# Mutating a minibinder against an SRPBCC family protein

The target was an SRPBCC family protein from the Acinetobacter calcoaceticus/baumannii complex.

Target sequence: MVTIEHAFLIPAEIDKVFKYLANPGNDASWQLSCKHSELLDTTPRVGSKYELNLSFASRELAFKGEITHLVPNELYAFQVLEGPFYYKGTYRFKQHPEGTWIEWLFEAEPGGFFGVFPNALLKKMVLAQFKKDLANLQALAQKGGTYEAVSTQTQEIEEPSVEVKNHCRR

Starting binder: MTPEEVRRAKRRIRRRLARIARQNRELARRLSGEEAERAIESIKRTVAAMLYFLATTPFDEESDRMMDALLEELERMIRRLRRML

All structures and outcomes here came from computed predictions of the interface and its quality, and none was tested by experiment.

## 1. A49M, F53N and T57Q

The first variant changed three binder residues. In helix 2, Ala49 had touched target Phe113 and Phe117, while Phe53 lay against target Phe117, Leu121, Lys124 and Met125. Thr57, in the following loop, shared the last two partners.

By the score, the variant was far inferior to the start, which remained the working design. It could not be placed reliably on the target. Losing an aromatic ring from a hydrophobic patch was a plausible cause, though the three effects could not be separated.

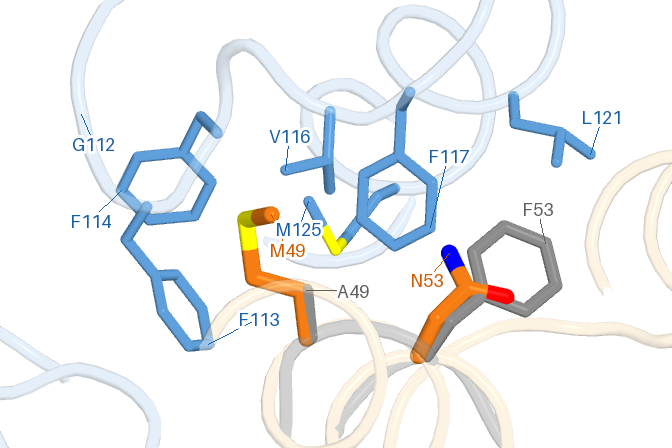
A49M and F53N overlaid on the earlier pose near target Phe113, Phe117, Leu121 and Met125, with old side chains gray, new ones orange and target residues blue. The close-ups each come from a single predicted structure, whose polar contacts are dashed; a bond that most other predictions lack is treated as absent in the text.

## 2. A49G, D60Y and L70D

Binder Ala49, beside target Phe113 and Phe117, became glycine. Loop residue Asp60, salt-bridged to target Lys124, became tyrosine, and helix 3 residue Leu70, against target Phe117 and Pro118, became aspartate.

This combination scored far below the working design and yielded no dependable binding geometry. Glycine may have loosened the helix, tyrosine removed a charge pair, and aspartate put a charge beside nonpolar groups, so any of them could have contributed.

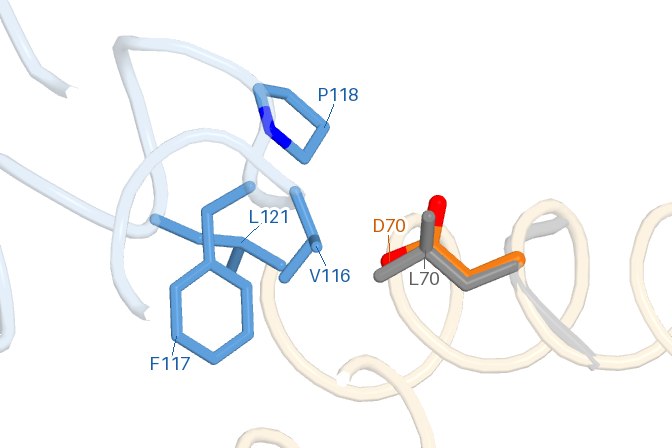
L70D superimposed on the earlier pose, with target Val116, Phe117, Pro118 and Leu121.

## 3. R45K

Arg45, in binder helix 2, only grazed target Phe113. Replacing it with lysine left the score essentially unchanged, and the mutation was not kept. Lys45 brushed target Arg59 and Phe113, suggesting that neither long, positive side chain engaged this surface well.

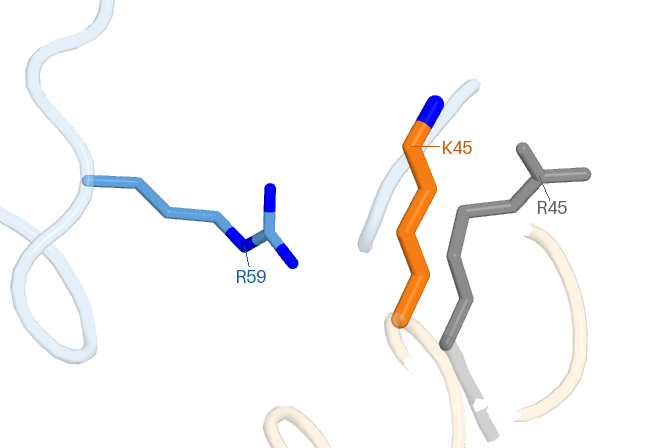
R45K beside target Arg59.

## 4. Y52N

Asparagine replaced Tyr52 of binder helix 2, whose ring had rested on target Phe56, Ala57, Phe113 and Met125. The variant was inferior by the score and was dropped. Asn52 still touched target Ala57 and formed a hydrogen bond to Ser58, but that bond apparently did not compensate for the lost hydrophobic packing.

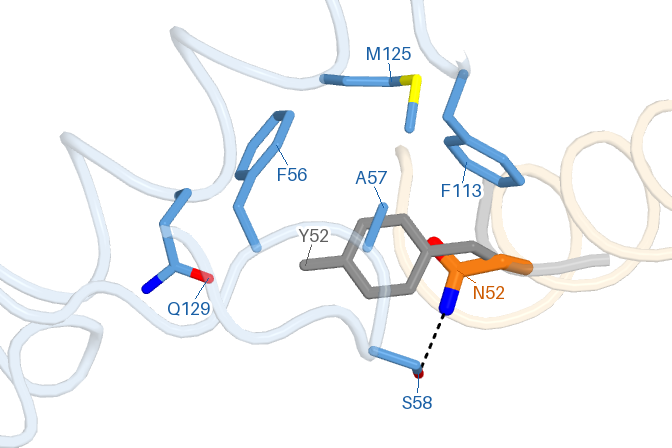
Y52N among target Phe56, Ala57, Ser58, Phe113 and Met125.

## 5. E62S

Glu62, in binder helix 3, lay along target Lys124 and formed a salt bridge with it. With serine there, the binder was far inferior by the score, so glutamate stayed. No trustworthy complex emerged. A short, neutral side chain probably supplied neither the reach nor the charge to hold the lysine.

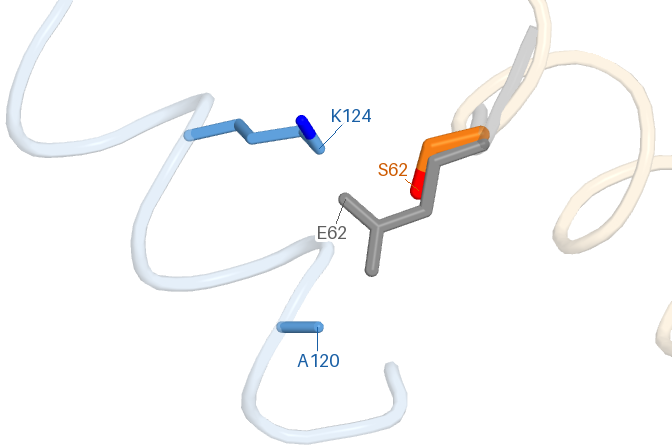
E62S mapped onto the earlier pose near target Ala120 and Lys124.

## 6. F53H

This variant changed only binder Phe53, the ring against target Phe117, Leu121, Lys124 and Met125. Histidine proved far inferior by the score and was discarded. The binder's placement became uncertain, perhaps because the smaller, more polar ring matched this largely hydrophobic patch poorly.

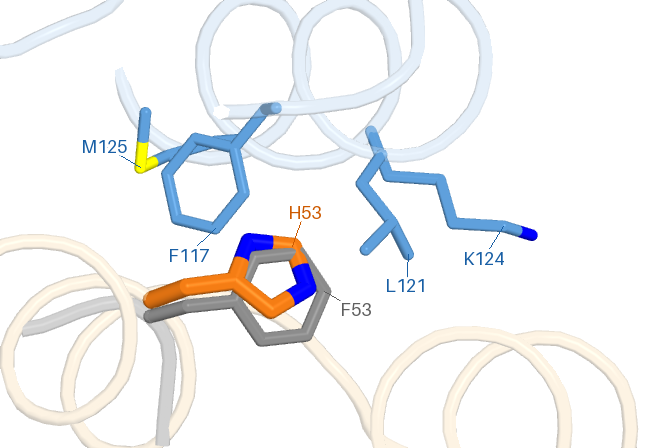
F53H overlaid on the earlier pose, with target Phe117, Leu121, Lys124 and Met125.

## 7. D60Y

The binder's Asp60, the loop partner of target Lys124, was now changed to tyrosine on its own. The score put this variant far below the working design, which was retained. No reliable pose was found. Together with E62S, this suggested that the target lysine needed both of its acidic partners.

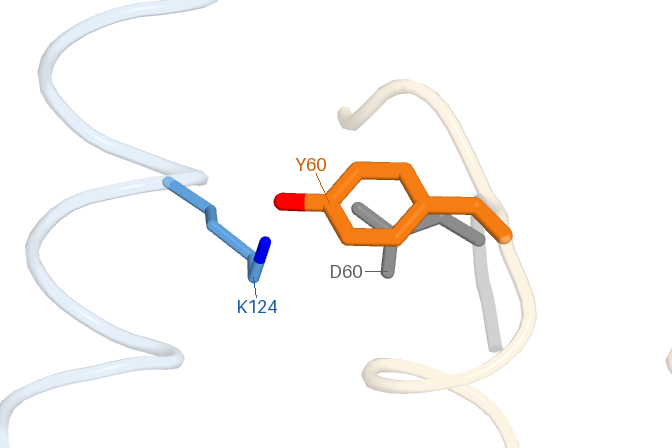
D60Y superimposed on the earlier pose beside target Lys124.

## 8. F53V, T56V and M67F

Valine replaced both binder Phe53, on the patch around target Leu121, and Thr56, which made a backbone hydrogen bond with target Lys132. In helix 3, phenylalanine replaced Met67, which had skimmed target Phe117 and Leu121.

The result was far inferior by the score, and none of the mutations survived. The model gave no convincing bound arrangement. Loss of the Phe53 ring was again a suspect, as was valine's modest helix propensity, but neither was isolated.

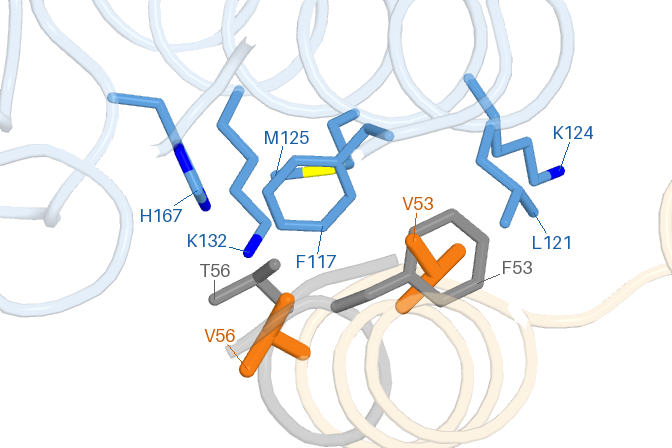
F53V and T56V with target Phe117, Leu121, Lys124, Met125 and Lys132.

## 9. M50L

Met50, in binder helix 2, made only glancing contact with target Phe117. The leucine variant was superior by the score and became the working design. Leu50 settled against that phenylalanine, while binder Leu70 lost its contact with it. The branched, less flexible side chain may have offered the ring a firmer surface.

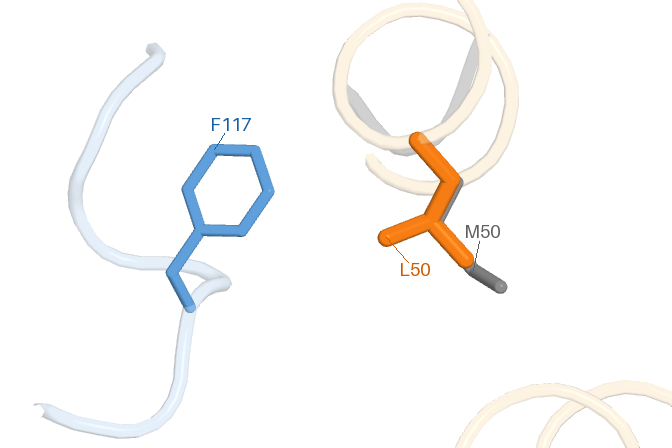
M50L next to target Phe117.

## 10. F53H with Leu50 present

Histidine was tried again at binder Phe53, which still contacted target Phe117, Leu121, Lys124 and Met125. Against the new working design it was far inferior by the score and was rejected. Once more the binder lacked a dependable pose, so the packing from Leu50 seemed unable to make up for the change.

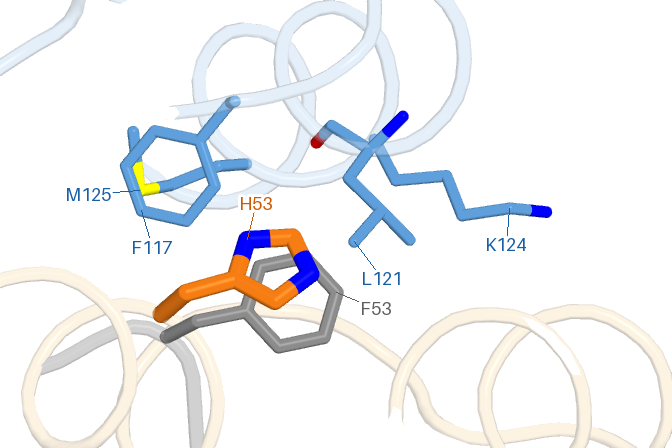
F53H mapped onto the earlier pose among target Phe117, Leu121, Lys124 and Met125.

## 11. Y52A

Binder Tyr52 was cut back to alanine. It had touched target Phe56, Ala57, Phe113 and Met125, and in this working design it also hydrogen-bonded to target Gln129.

By the score the variant was far inferior, and tyrosine stayed. New contacts could not be assigned with confidence. Alanine lacked both the ring and the polar group that asparagine had offered, which may explain the larger penalty, although the two were tested in different backgrounds.

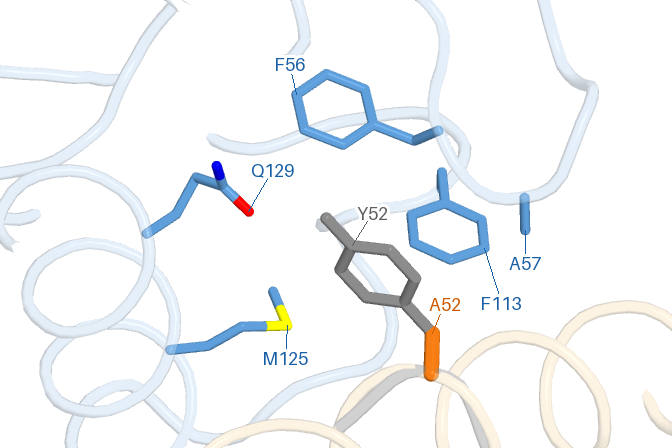
Y52A overlaid on the earlier pose, with target Phe56, Ala57, Phe113, Met125 and Gln129.

## 12. R45N

Asparagine replaced binder Arg45, which by now had no persistent contact with the target. This variant was far superior by the score, and R45N joined M50L in the working design.

Asn45 nestled against target Phe113 and Phe114. Binder Thr46 gained a hydrogen bond to the backbone of target Val116 and contact with Phe117, and binder Leu70 reached Val116. Binder Ala49 and Tyr52 both let go of target Phe113. Since lysine had made little difference, a shorter, neutral side chain probably let this target loop sit more snugly along helix 2.

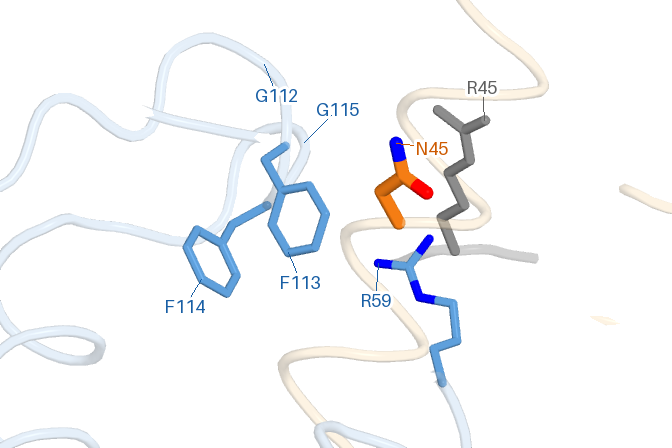
R45N with target Arg59, Gly112, Phe113, Phe114 and Gly115.

## 13. S42E, T57I and E73N

Three binder positions changed together. Ser42 in helix 2 had lightly touched target Gly115 and Val116, loop residue Thr57 had contacted target Lys124, Met125 and Ala128, and Glu73 in helix 3 had leaned on target Val116.

The combination was inferior by the score and was set aside. Glu42 only grazed Val116, Ile57 lost Ala128, and Asn73 held no lasting contact. Binder Ala49 gained target Phe113 and binder Met66 gained Lys124, but Asn45 lost target Phe114, and Thr46 lost both its packing and its hydrogen bond with Val116. A looser hold on that target loop was the likely cost, though no single mutation could be blamed.

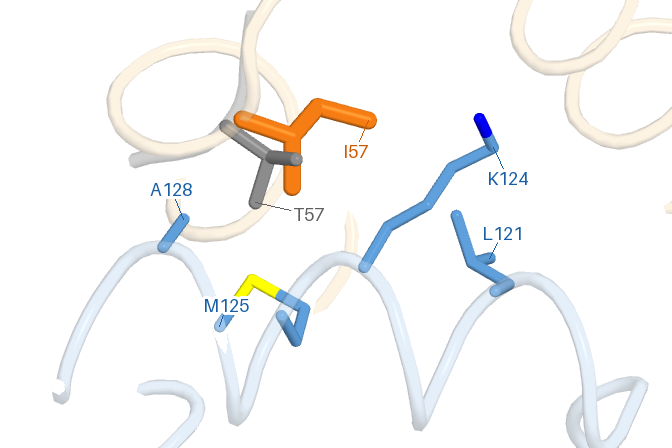
T57I near target Leu121, Lys124, Met125 and Ala128.

## 14. T46S

This mutation removed a methyl group from Thr46 in binder helix 2, which touched target Val116 and Phe117 and hydrogen-bonded to the Val116 backbone. Serine came out inferior by the score, so threonine was kept.

Ser46 still touched Val116 but lost Phe117 and the hydrogen bond. Binder Ala49 and Tyr52 regained target Phe113, while binder Asn45, Thr57 and Leu70 lost target Phe114, Ala128 and Val116, respectively. The methyl group probably both supplied packing and helped orient the hydroxyl.

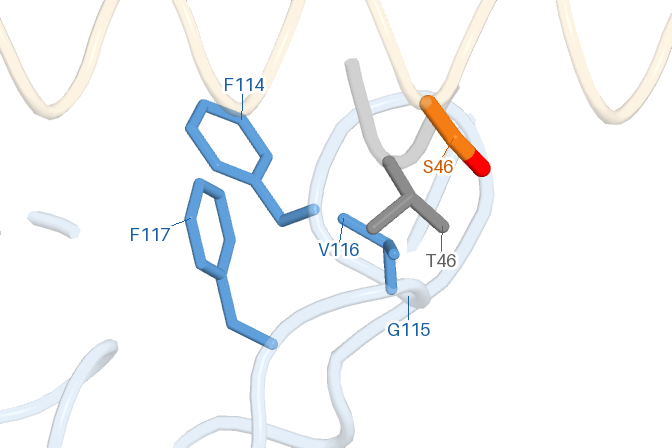
T46S beside target Phe114, Gly115, Val116 and Phe117.

## 15. F53Y

A hydroxyl was added to binder Phe53, the ring facing target Phe117, Leu121, Lys124 and Met125. The variant was about level with the working design by the score and was not adopted. Tyr53 kept the same partners. Unlike histidine, it preserved the six-membered aromatic ring, which appeared to be what this patch required.

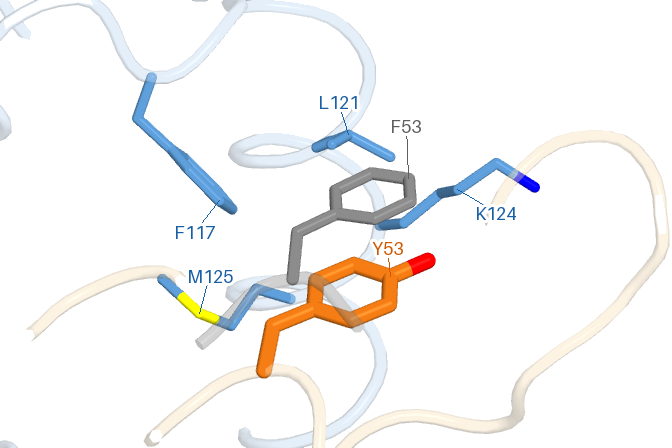
F53Y among target Phe117, Leu121, Lys124 and Met125.

## 16. A48E, Y52H and E73R

In binder helix 2, Ala48 had just reached target Ala57, and Tyr52 had rested on target Phe56, Ala57 and Met125. Both were mutated along with Glu73, the helix 3 neighbour of target Val116. By the score this variant was superior, and all three mutations entered the working design.

Glu48 lay against target Phe56 and Ala57 and formed a salt bridge with Arg59. His52 kept the tyrosine's partners, added target Lys165 and hydrogen-bonded to the Ala57 backbone. Arg73 still touched Val116, and binder Asn45 gained a hydrogen bond to the backbone of target Gly112. Adding polar interactions while retaining a ring at position 52 plausibly helped, but the individual contributions remained unknown.

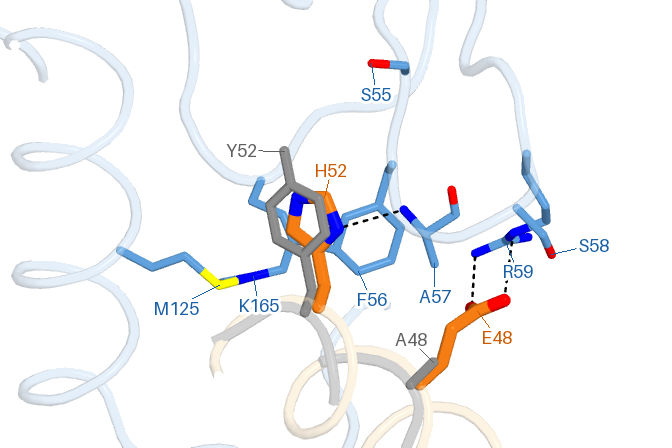
Y52H and A48E with target Phe56, Ala57, Arg59, Met125 and Lys165.

## The final design

The best design carried R45N, A48E, M50L, Y52H and E73R. It was far superior to the start by the score, and its interface was predicted with confidence.

Final binder: MTPEEVRRAKRRIRRRLARIARQNRELARRLSGEEAERAIESIKNTVEALLHFLATTPFDEESDRMMDALLERLERMIRRLRRML

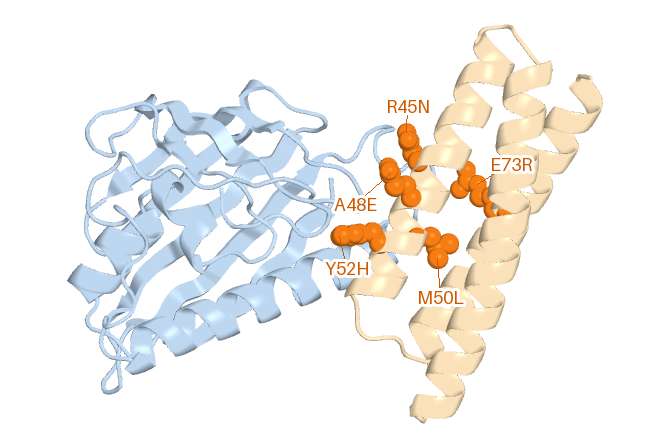
The whole final complex, with the target pale blue, the binder pale orange and side chains that differ from the start as orange spheres.

## What the predictions favored

At the hydrophobic patch around target Phe117, Leu121 and Met125, the predictions favored phenylalanine or tyrosine at binder position 53 and leucine at 50, with Ala49, Met66 and Leu70 packing alongside. Target Lys124 was best served by acidic side chains at both binder positions 60 and 62.

Along the target loop from Gly112 to Phe117, they preferred short, neutral asparagine at binder position 45 and threonine at 46, each combining packing with a hydrogen bond to the target backbone. Near target Phe56 and Ala57, binder position 52 did best with a ring. Histidine there, glutamate at 48 facing target Arg59, and arginine at 73 were supported only as a set.

The predictions argued against histidine at 53, small side chains at 52, serine at 46, and removing either acid beside target Lys124. Asparagine or valine at 53, methionine or glycine at 49, and aspartate at 70 also warranted caution, though each appeared only alongside other mutations.